Changes to a nanobody against a putative L-lysine-epsilon aminotransferase

Target, a putative L-lysine-epsilon aminotransferase or one domain of it: MNFPVTEENLEETIKNENLALLNIEEAILSNPNKVACIIIEPIQAEGGDNHFRDEFFVGLRNLCDQNEILLIFDEVQTGVGITGKMWAFEHFSAKPDIISFGKKAQVCGVLANKEKFDEIPNNVFRESSRINSTFGGNFIDILRFQLILEVIEKENLVENARIVGEYLLLGLQGLAQKYPDKISNARGRGLMCAVDLPNGAERNKLQELLYQENVIVLSCGDHSIRFRPHLNVSTAEIQMALDKIEVCMAKM

Starting nanobody, numbered sequentially along the chain: QVQLQESGGGLVQAGGSLRLSCAASGTDIFYYMMGWYRQAPGKQREWVAGITMQGKTNYADFVKGRFTISRDNAKNTVFLQMNSLKPEDTAVYYCNRIRSRRGEPAEPWGKGTQVTVSS

In silico complex, binder last:
């Protein structure tokens, strides 16, 4: 699924999301009291940079609430500001019960909704011995994460990701309009953006050419590239990358 | 803005049937479990029936075998077929979205539709 969702793919997007919700409900009802949680990436990264509508997460939240199932957002790839909000779930009206975040600078852990879990007297977050090594297990990792968060706040890096990410997305959309046979499906939130190439071979070729120009991009899905610039990237740096993408596409 | 409009109530003799309708606007009922509730004068509102997204139904014991809930998601409408009506079924009937496992209804409520069963 794409974001921004175009009018062309909206009907197919709705059909696929609704079918997924019905399949999830069937799985829950076929396994009464056997499903403890649902885990989903709010934006699927390595699987193709796939996006969901807010309505999908509303349906998913309702299914979880109605069946006493925990909703977990895996924010290893989407967290810590890269989408233009501190956490990707903030883009949506439905809230997860737990988020997980990954080690970008050797920090990983989980966050939980304190109010919801405090309703359960013997929950796993009330006793330290019930969750082993949740944050990577040592004080140094916790302090490092605090310092990272302080830098992000002090330097307004979440807002930078939002603004510069919009510049990146508009630039990719412009290239897709100019070279519709070479790239398509420009999509993203904040700095987390992707495009499709016609096939995997063309994707690999562009990725190799960009590497030779000192632009590192990541592959995702069958035929997509995705961008993961650092949070303090500038529009000037993004424009240089966009210019190099255009030059590389001309060699293809 | 969410609006729920119940209809189809009326006066009926014991043993009779009625079909209630609930038209929703401002929300897509597909994303919700839907339910019917009723409130007799001087009593608390009580849950009557529920229907899941895929159409699986459940019922309160006092209506089981007599009432059937259904949904038409394309028309954004929920129905309650009430058969073998008894005087104790006399109440105002409401539909609503069900937000939580304990059957907590959403806001707002509609005006409801009066069902009166004479002996």
């Amino acid at each position: 699924m794409n974001f921004p969702v175009t009018e062309e793919n909206l009907e197919e997007t709705i059909k696929n999301e609704n079918l997924a919700l019905l399949n999830i409900e069937e799985a829950i009802l076929s396994n009464p009291n056997k499903v403890a949680c649902i885990i989903i990436e709010p934006i699927q990264a390595e699987g193709g940079d796939n996006h969901f509508r807010d309505e999908f997460f509303v349906g998913l939240r309702n299914l979880c609430d109605q069946n006493e199932i925990l909703l977990i957002f895996d924010e290893v790839q989407t967290g810590v500001g890269i989408t233009g909000k501190m956490w990707a779930f903030e883009h949506f009206s439905a809230k997860p019960d737990i988020i997980s975040f990954g080690k970008k600078a050797q920090v990983c852990g989980v966050l939980a909704n304190k109010e919801k879990f405090d309703e359960i007297p013997n929950n796993v977050f009330r006793e330290s011995s019930r969750i082993n090594s949740t944050f990577g297990g040592n004080f140094i990792d916790i302090l490092r994460f605090q310092l990272i968060l302080e830098v992000i706040e002090k330097e307004n890096l979440v807002e930078n990701a939002r603004i510069v990410g919009e510049y990146l997305l508009l630039g990719l959309q412009g290239l897709a309009q100019k070279y519709p046979d070479k790239i398509s499906n420009a999509r993203g939130r904040g700095l987390m953006c992707a495009v499709d190439l016609p096939n995997g071979a063309e994707r690999n070729k562009l990725q190799e050419l960009l590497y030779q120009e000192n632009v590192i991009v990541l592959s995702c899905g069958d035929h997509s590239i995705r961008f993961r610039p650092h949070l303090n990237v500038s529009t000037a740096e993004i424009q240089m990358a966009l210019d190099k993408i255009e030059v590389c596409m001309a060699k293809m | 803005q969410v609006q729920l409009q119940e209809s189809g109530g009326g006066l009926v003799q014991a043993g009779g049937s009625l079909r209630l309708s609930c038209a929703a606007s401002g929300t897509d009922i597909f994303y919700y479990m839907m339910g019917w509730y009723r409130q007799a004068p001087g009593k608390q509102r009580e849950w009557v029936a529920g229907i899941t997204m895929q159409g699986k139904t459940n019922y309160a014991d006092f209506v089981k075998g007599r009432f059937t809930i259904s949904r038409d998601n394309a028309k954004n409408t929920v129905f309650l077929q009430m058969n073998s009506l008894k005087p104790e079924d006399t109440a105002v009937y409401y539909c609503n979205r069900i937000r939580s496992r304990r059957g907590e209804p959403a806001e707002p409520w509609g005006k409801g539709t009066q069902v009166t069963v004479s002996s």

Every structure and binding effect described here was computed rather than measured.

Round 1. On this prediction, p.Met33Lys, p.Thr52Val and p.Ile98Val together made binding stronger. In CDR1, Lys33 settled against target Gln66, which methionine had only grazed. In CDR2, Val52 rested on target Glu25, where threonine had brushed Glu25 and Leu29. In CDR3, Val98 kept isoleucine's backbone hydrogen bond to Gln66. Meanwhile, binder Met53 shifted from target Leu21 to Gly59. A snugger fit may explain the gain, but no single change could be credited. All three entered the running best.

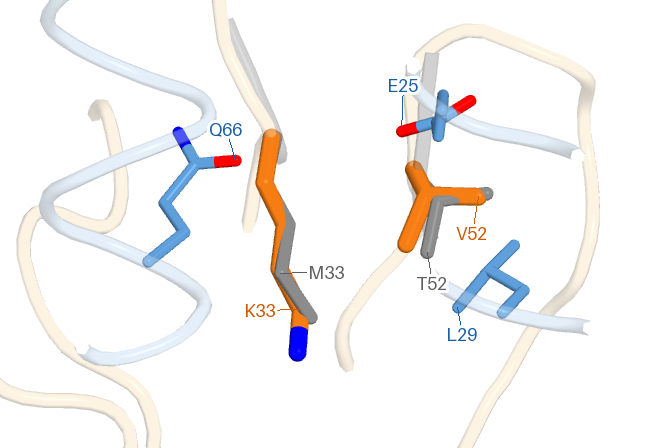
Changes p.Thr52Val and p.Met33Lys with target Glu25, Leu29 and Gln66; close-ups show old side chains in gray, new ones in orange and target residues in blue. In every panel, a dashed line is a polar contact in that particular model; the text counts only contacts that most of the models share.

Round 2. The p.Tyr31Asn variant gave a large loss in predicted affinity. In CDR1, Tyr31 had hydrogen-bonded to target Asn18 and Arg53, lain against Asn18, Leu21, Glu55 and Gly59, and made a backbone hydrogen bond to Asn62. With asparagine, the nanobody could not be placed reliably. Asparagine can form hydrogen bonds too, but it probably lacked the reach and broad face of the ring. Tyr31 stayed.

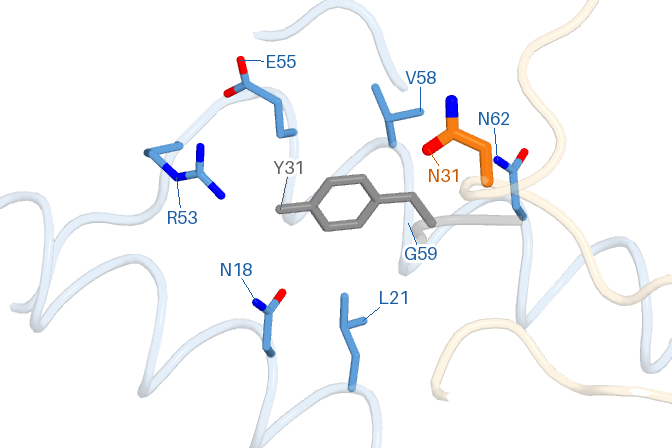
Change p.Tyr31Asn with target Asn18, Leu21, Arg53, Glu55, Val58, Gly59 and Asn62.

Round 3. Against the target, the p.Phe30Val variant was predicted to perform far worse than the running best. The neighboring CDR1 ring, Phe30, had covered Asn18 and Leu22 on a target helix. Valine left the binding orientation uncertain, so there were no new contacts to inspect. Both residues are hydrophobic, which suggested that size and shape mattered here too. Phe30 was retained.

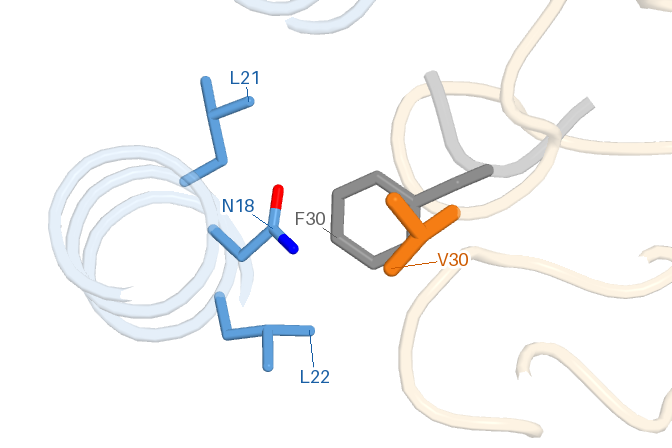
Change p.Phe30Val with target Asn18, Leu21 and Leu22.

Round 4. Grafting p.Ser100Asn onto the running best improved its modelled grip on the target. This CDR3 position only skimmed target Asp65 and Gln66, before and after. Elsewhere, binder Met53 returned to target Leu21 and left Gly59. An amide is a reasonable neighbor for such polar residues, but the contacts did not clearly explain the gain. Asn100 was carried forward.

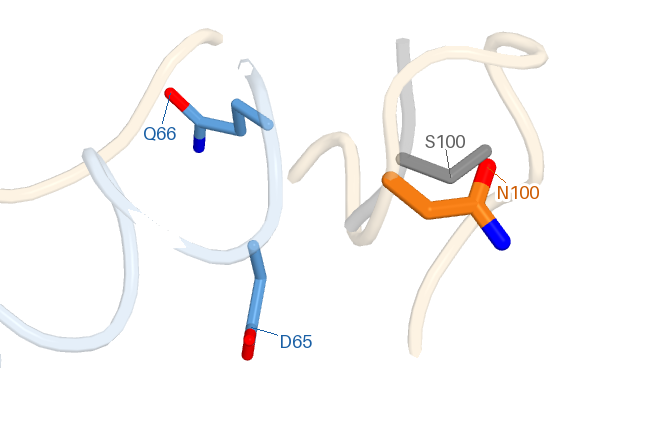
Change p.Ser100Asn with target Asp65 and Gln66.

Round 5. With p.Arg99Pro, predicted binding weakened. Arg99, in CDR3, had made only glancing contact with target Asp65 and Gln66, and proline held no lasting contact at all. Binder Asn100 now leaned on Asp65, but Val98 lost its backbone hydrogen bond to Gln66. Proline restricts the backbone, so it may have bent the loop out of its bonding geometry. Arg99 remained.

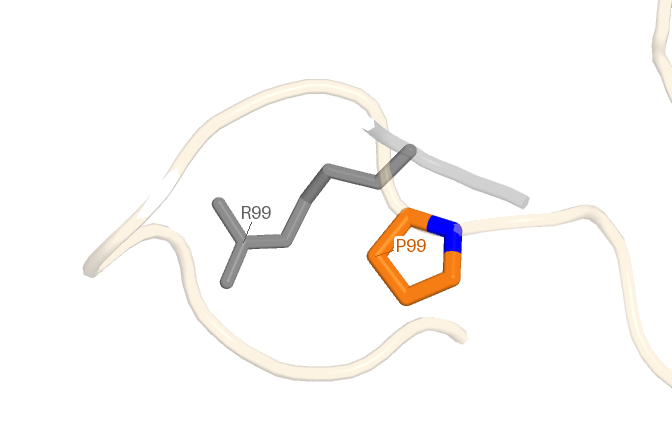
Change p.Arg99Pro, with no target residue near enough to be drawn.

Round 6. For p.Phe30Tyr, computed binding deteriorated sharply relative to the running best. The change added just a hydroxyl to the ring that had lain over target Asn18 and Leu22, yet no dependable complex emerged. So being aromatic was not enough. Perhaps the hydroxyl had no room, or was buried without a partner. The change was dropped.

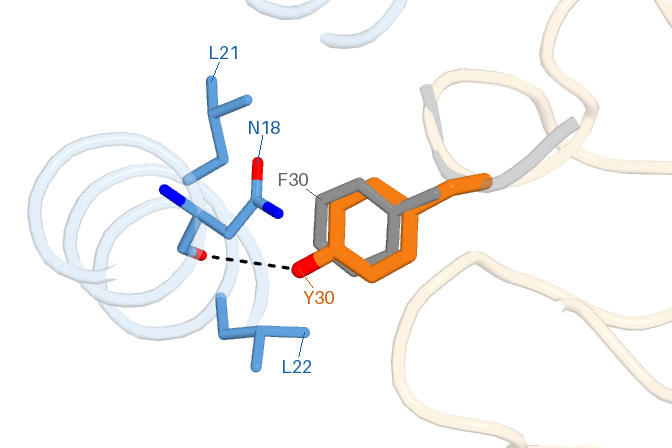
Change p.Phe30Tyr with target Asn18, Leu21 and Leu22.

Round 7. On this prediction, p.Gln54Leu made binding stronger. In CDR2, Gln54 had rested against target Glu25 and Leu29 and hydrogen-bonded to Glu26. Leucine gave up that bond and the Leu29 contact, lay across Leu22, Glu25 and Glu26, and kept the backbone hydrogen bond to Glu25. Glutamate has a carbon stem beneath its charge, and covering those stems along with Leu22 may have more than repaid the lost bond. Leu54 joined the running best.

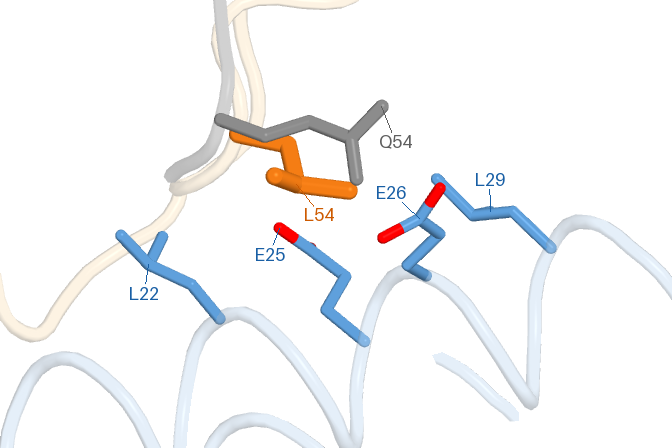
Change p.Gln54Leu with target Leu22, Glu25, Glu26 and Leu29.

Round 8. The p.Val98Leu variant showed a large drop in predicted affinity. Both CDR3 residues made the backbone hydrogen bond to target Gln66, and the only contact lost was between binder Tyr32 and target Val58. That hardly explained so large a drop. Valine and the original isoleucine both branch next to the backbone, whereas leucine branches farther out, so the loops may have fitted together differently. Val98 was kept.

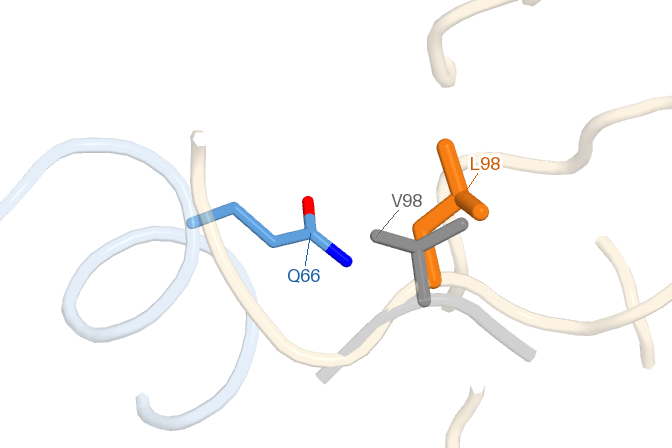
Change p.Val98Leu with target Gln66.

Round 9. Against the target, the p.Tyr32Pro variant was predicted to fare far worse than the running best. Tyr32 had lain against target Val58 and Asn62, while proline met Asn62 and Leu63. New contacts appeared: binder Asp28 formed a salt bridge with target Arg53, binder Ile29 reached target Glu55, and binder Leu54 reached target Leu29. But binder Tyr31 lost its hydrogen bond to Asn18 and its packing with Asn18 and Leu21. Proline seemed to have rearranged CDR1 at the expense of that anchor. Tyr32 stayed.

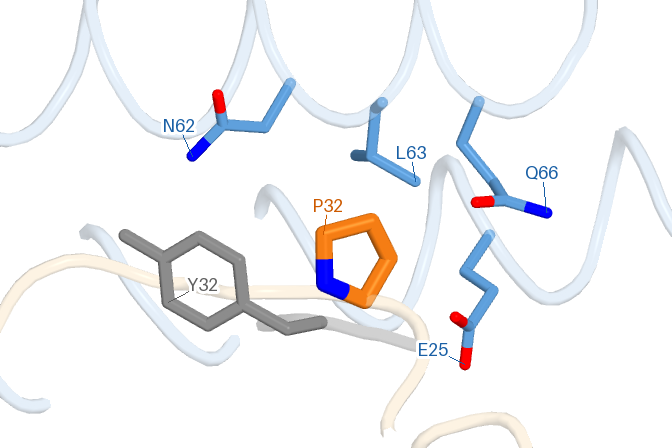
Change p.Tyr32Pro with target Glu25, Asn62, Leu63 and Gln66, the old binder laid onto the new pose.

Round 10. Grafting p.Phe30Tyr, p.Tyr31Asn and p.Asn100Lys onto the running best greatly loosened its modelled grip. No trustworthy arrangement replaced the contacts of the two CDR1 rings around target Asn18, or the light touch of Asn100 on target Asp65 and Gln66. Each CDR1 change had already been very damaging alone, so the effect of Lys100 could not be judged. None was adopted.

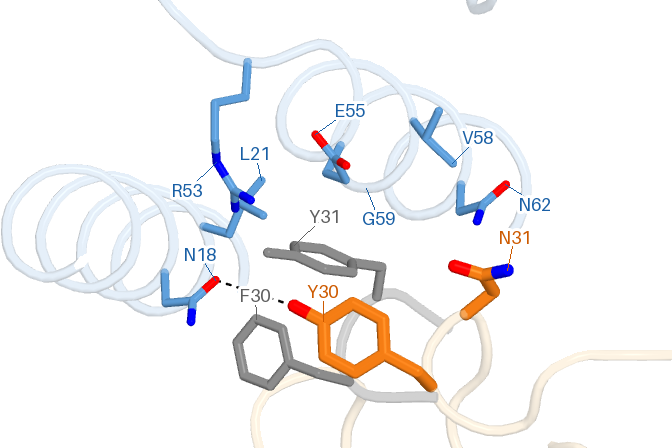
Changes p.Tyr31Asn and p.Phe30Tyr with target Asn18, Leu21, Arg53, Glu55, Val58, Gly59 and Asn62.

Round 11. With p.Phe30Gln, predicted binding weakened greatly. The ring against target Asn18 and Leu22 gave way to a flexible polar chain, and the nanobody's position again became uncertain. Taken with valine and tyrosine, this suggested that the patch favored a large, flat, wholly nonpolar side chain. Phe30 remained.

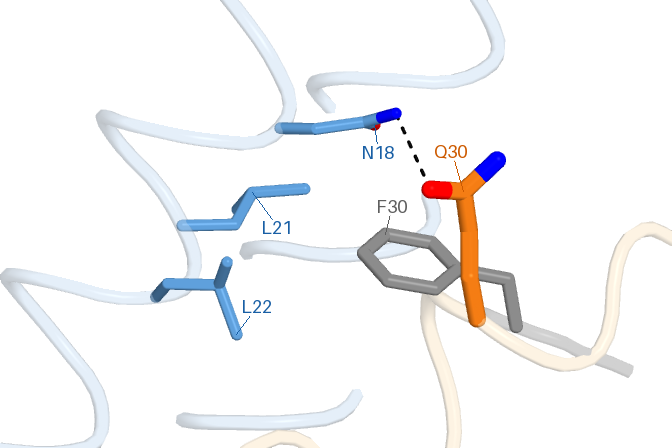
Change p.Phe30Gln with target Asn18, Leu21 and Leu22.

Round 12. For p.Val52Pro, computed binding fell far below that of the running best. Valine had sat against target Glu25, whereas proline scarcely reached it. Binder Met53 lost its backbone hydrogen bond to Glu25, and binder Arg101 lost a hydrogen bond to target Asn33. Proline probably distorted CDR2, with effects extending to CDR3. Val52 was retained.

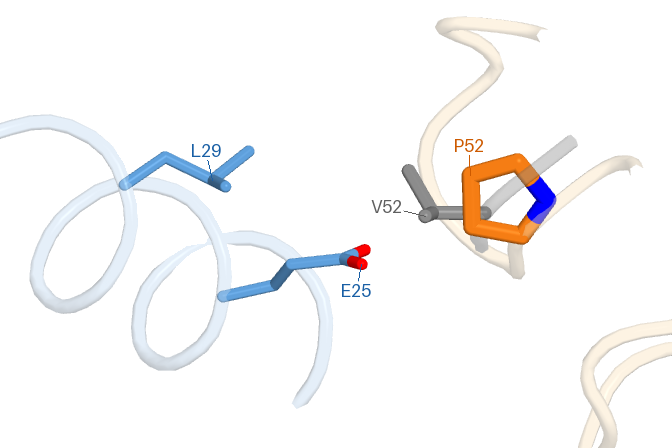
Change p.Val52Pro with target Glu25 and Leu29.

Round 13. On this prediction, p.Phe30Gln, p.Val52Lys and p.Met53Tyr together made binding much weaker. Phe30 had covered target Asn18 and Leu22, and Val52 had touched Glu25. Met53 had nestled among target Leu21, Leu22 and Leu63, with a backbone hydrogen bond to Glu25. The variant had no credible placement. Tyrosine might have crowded those leucines, but p.Phe30Gln alone had already been this disruptive, so neither CDR2 change could be blamed. All three were set aside.

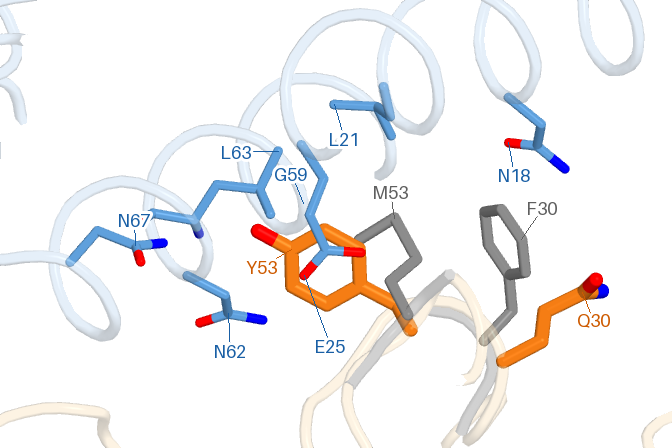
Changes p.Met53Tyr and p.Phe30Gln with target Asn18, Leu21, Glu25, Gly59, Asn62, Leu63 and Asn67, the variant laid onto the earlier design's pose.

Round 14. The p.Leu54Ser variant came out about level with the running best in predicted affinity. Serine gave up leucine's packing against target Leu22, Glu25 and Glu26, but kept the backbone hydrogen bond to Glu25 and added another hydrogen bond to it. A hydroxyl suits a carboxylate, so a short polar link apparently made up for the lost surface. With no clear gain, Leu54 stayed.

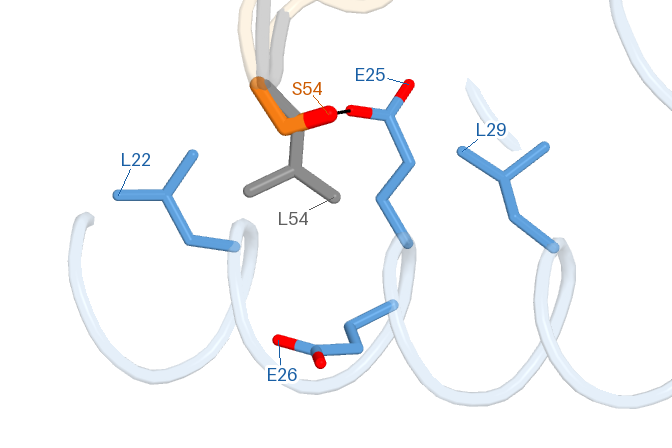
Change p.Leu54Ser with target Leu22, Glu25, Glu26 and Leu29.

Round 15. Against the target, the p.Tyr31Lys variant was predicted to perform far worse than the running best. Tyrosine's network, from target Asn18 and Leu21 across to Asn62, gave way to an unresolved binding mode. Lysine might have paired with target Glu55, but it also brought a positive charge toward target Arg53. Like asparagine, it lacked the hydroxyl-tipped ring, the likelier common cause. Tyr31 was kept.

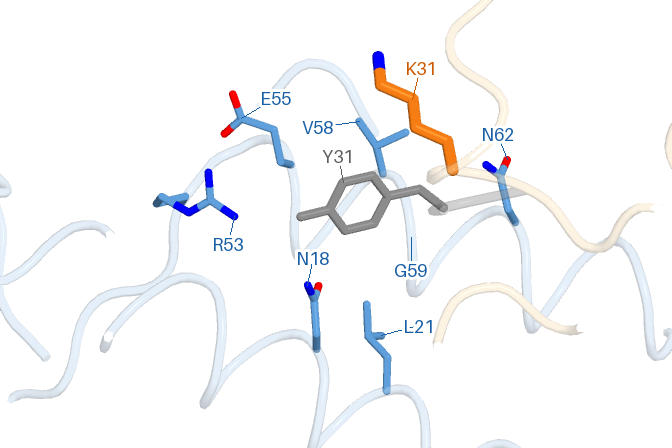
Change p.Tyr31Lys with target Asn18, Leu21, Arg53, Glu55, Val58, Gly59 and Asn62.

The best design overall was the one from round 7, carrying p.Met33Lys, p.Thr52Val, p.Gln54Leu, p.Ile98Val and p.Ser100Asn. It was predicted to bind far better than the starting nanobody, and its interface was modelled with confidence.

Final nanobody: QVQLQESGGGLVQAGGSLRLSCAASGTDIFYYKMGWYRQAPGKQREWVAGIVMLGKTNYADFVKGRFTISRDNAKNTVFLQMNSLKPEDTAVYYCNRVRNRRGEPAEPWGKGTQVTVSS

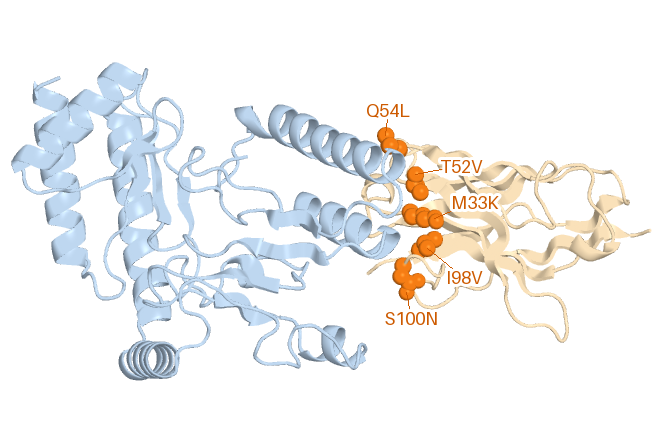
The whole final complex, with the target in pale blue, the binder in pale orange and side chains that differ from the start as orange spheres.

So what did this largely helical site want from a binder? The predictions favored three CDR1 rings: Phe30 over target Asn18 and Leu22, Tyr31 linking target Asn18 and Arg53, and Tyr32 against target Val58 and Asn62. Beside them, Lys33 met target Gln66.

In CDR2, they favored a compact Val52 and preserved backbone hydrogen bonds to target Glu25. The flexible, nonpolar Met53 sat among the target's leucines, though it was never varied alone. Position 54 had more freedom, accepting either leucine for packing or serine for hydrogen bonding.

In CDR3, they favored valine over leucine at 98 and asparagine over serine at 100. Val98 and Arg99 made backbone hydrogen bonds to target Gln66, while the untested Arg101 formed a salt bridge with target Glu68 and a hydrogen bond with target Asn33.

Above all, the predictions favored leaving the binder's Phe30 and Tyr31 intact, avoiding proline at 32, 52 and 99, and treating even conservative changes at 30 and 98 with caution.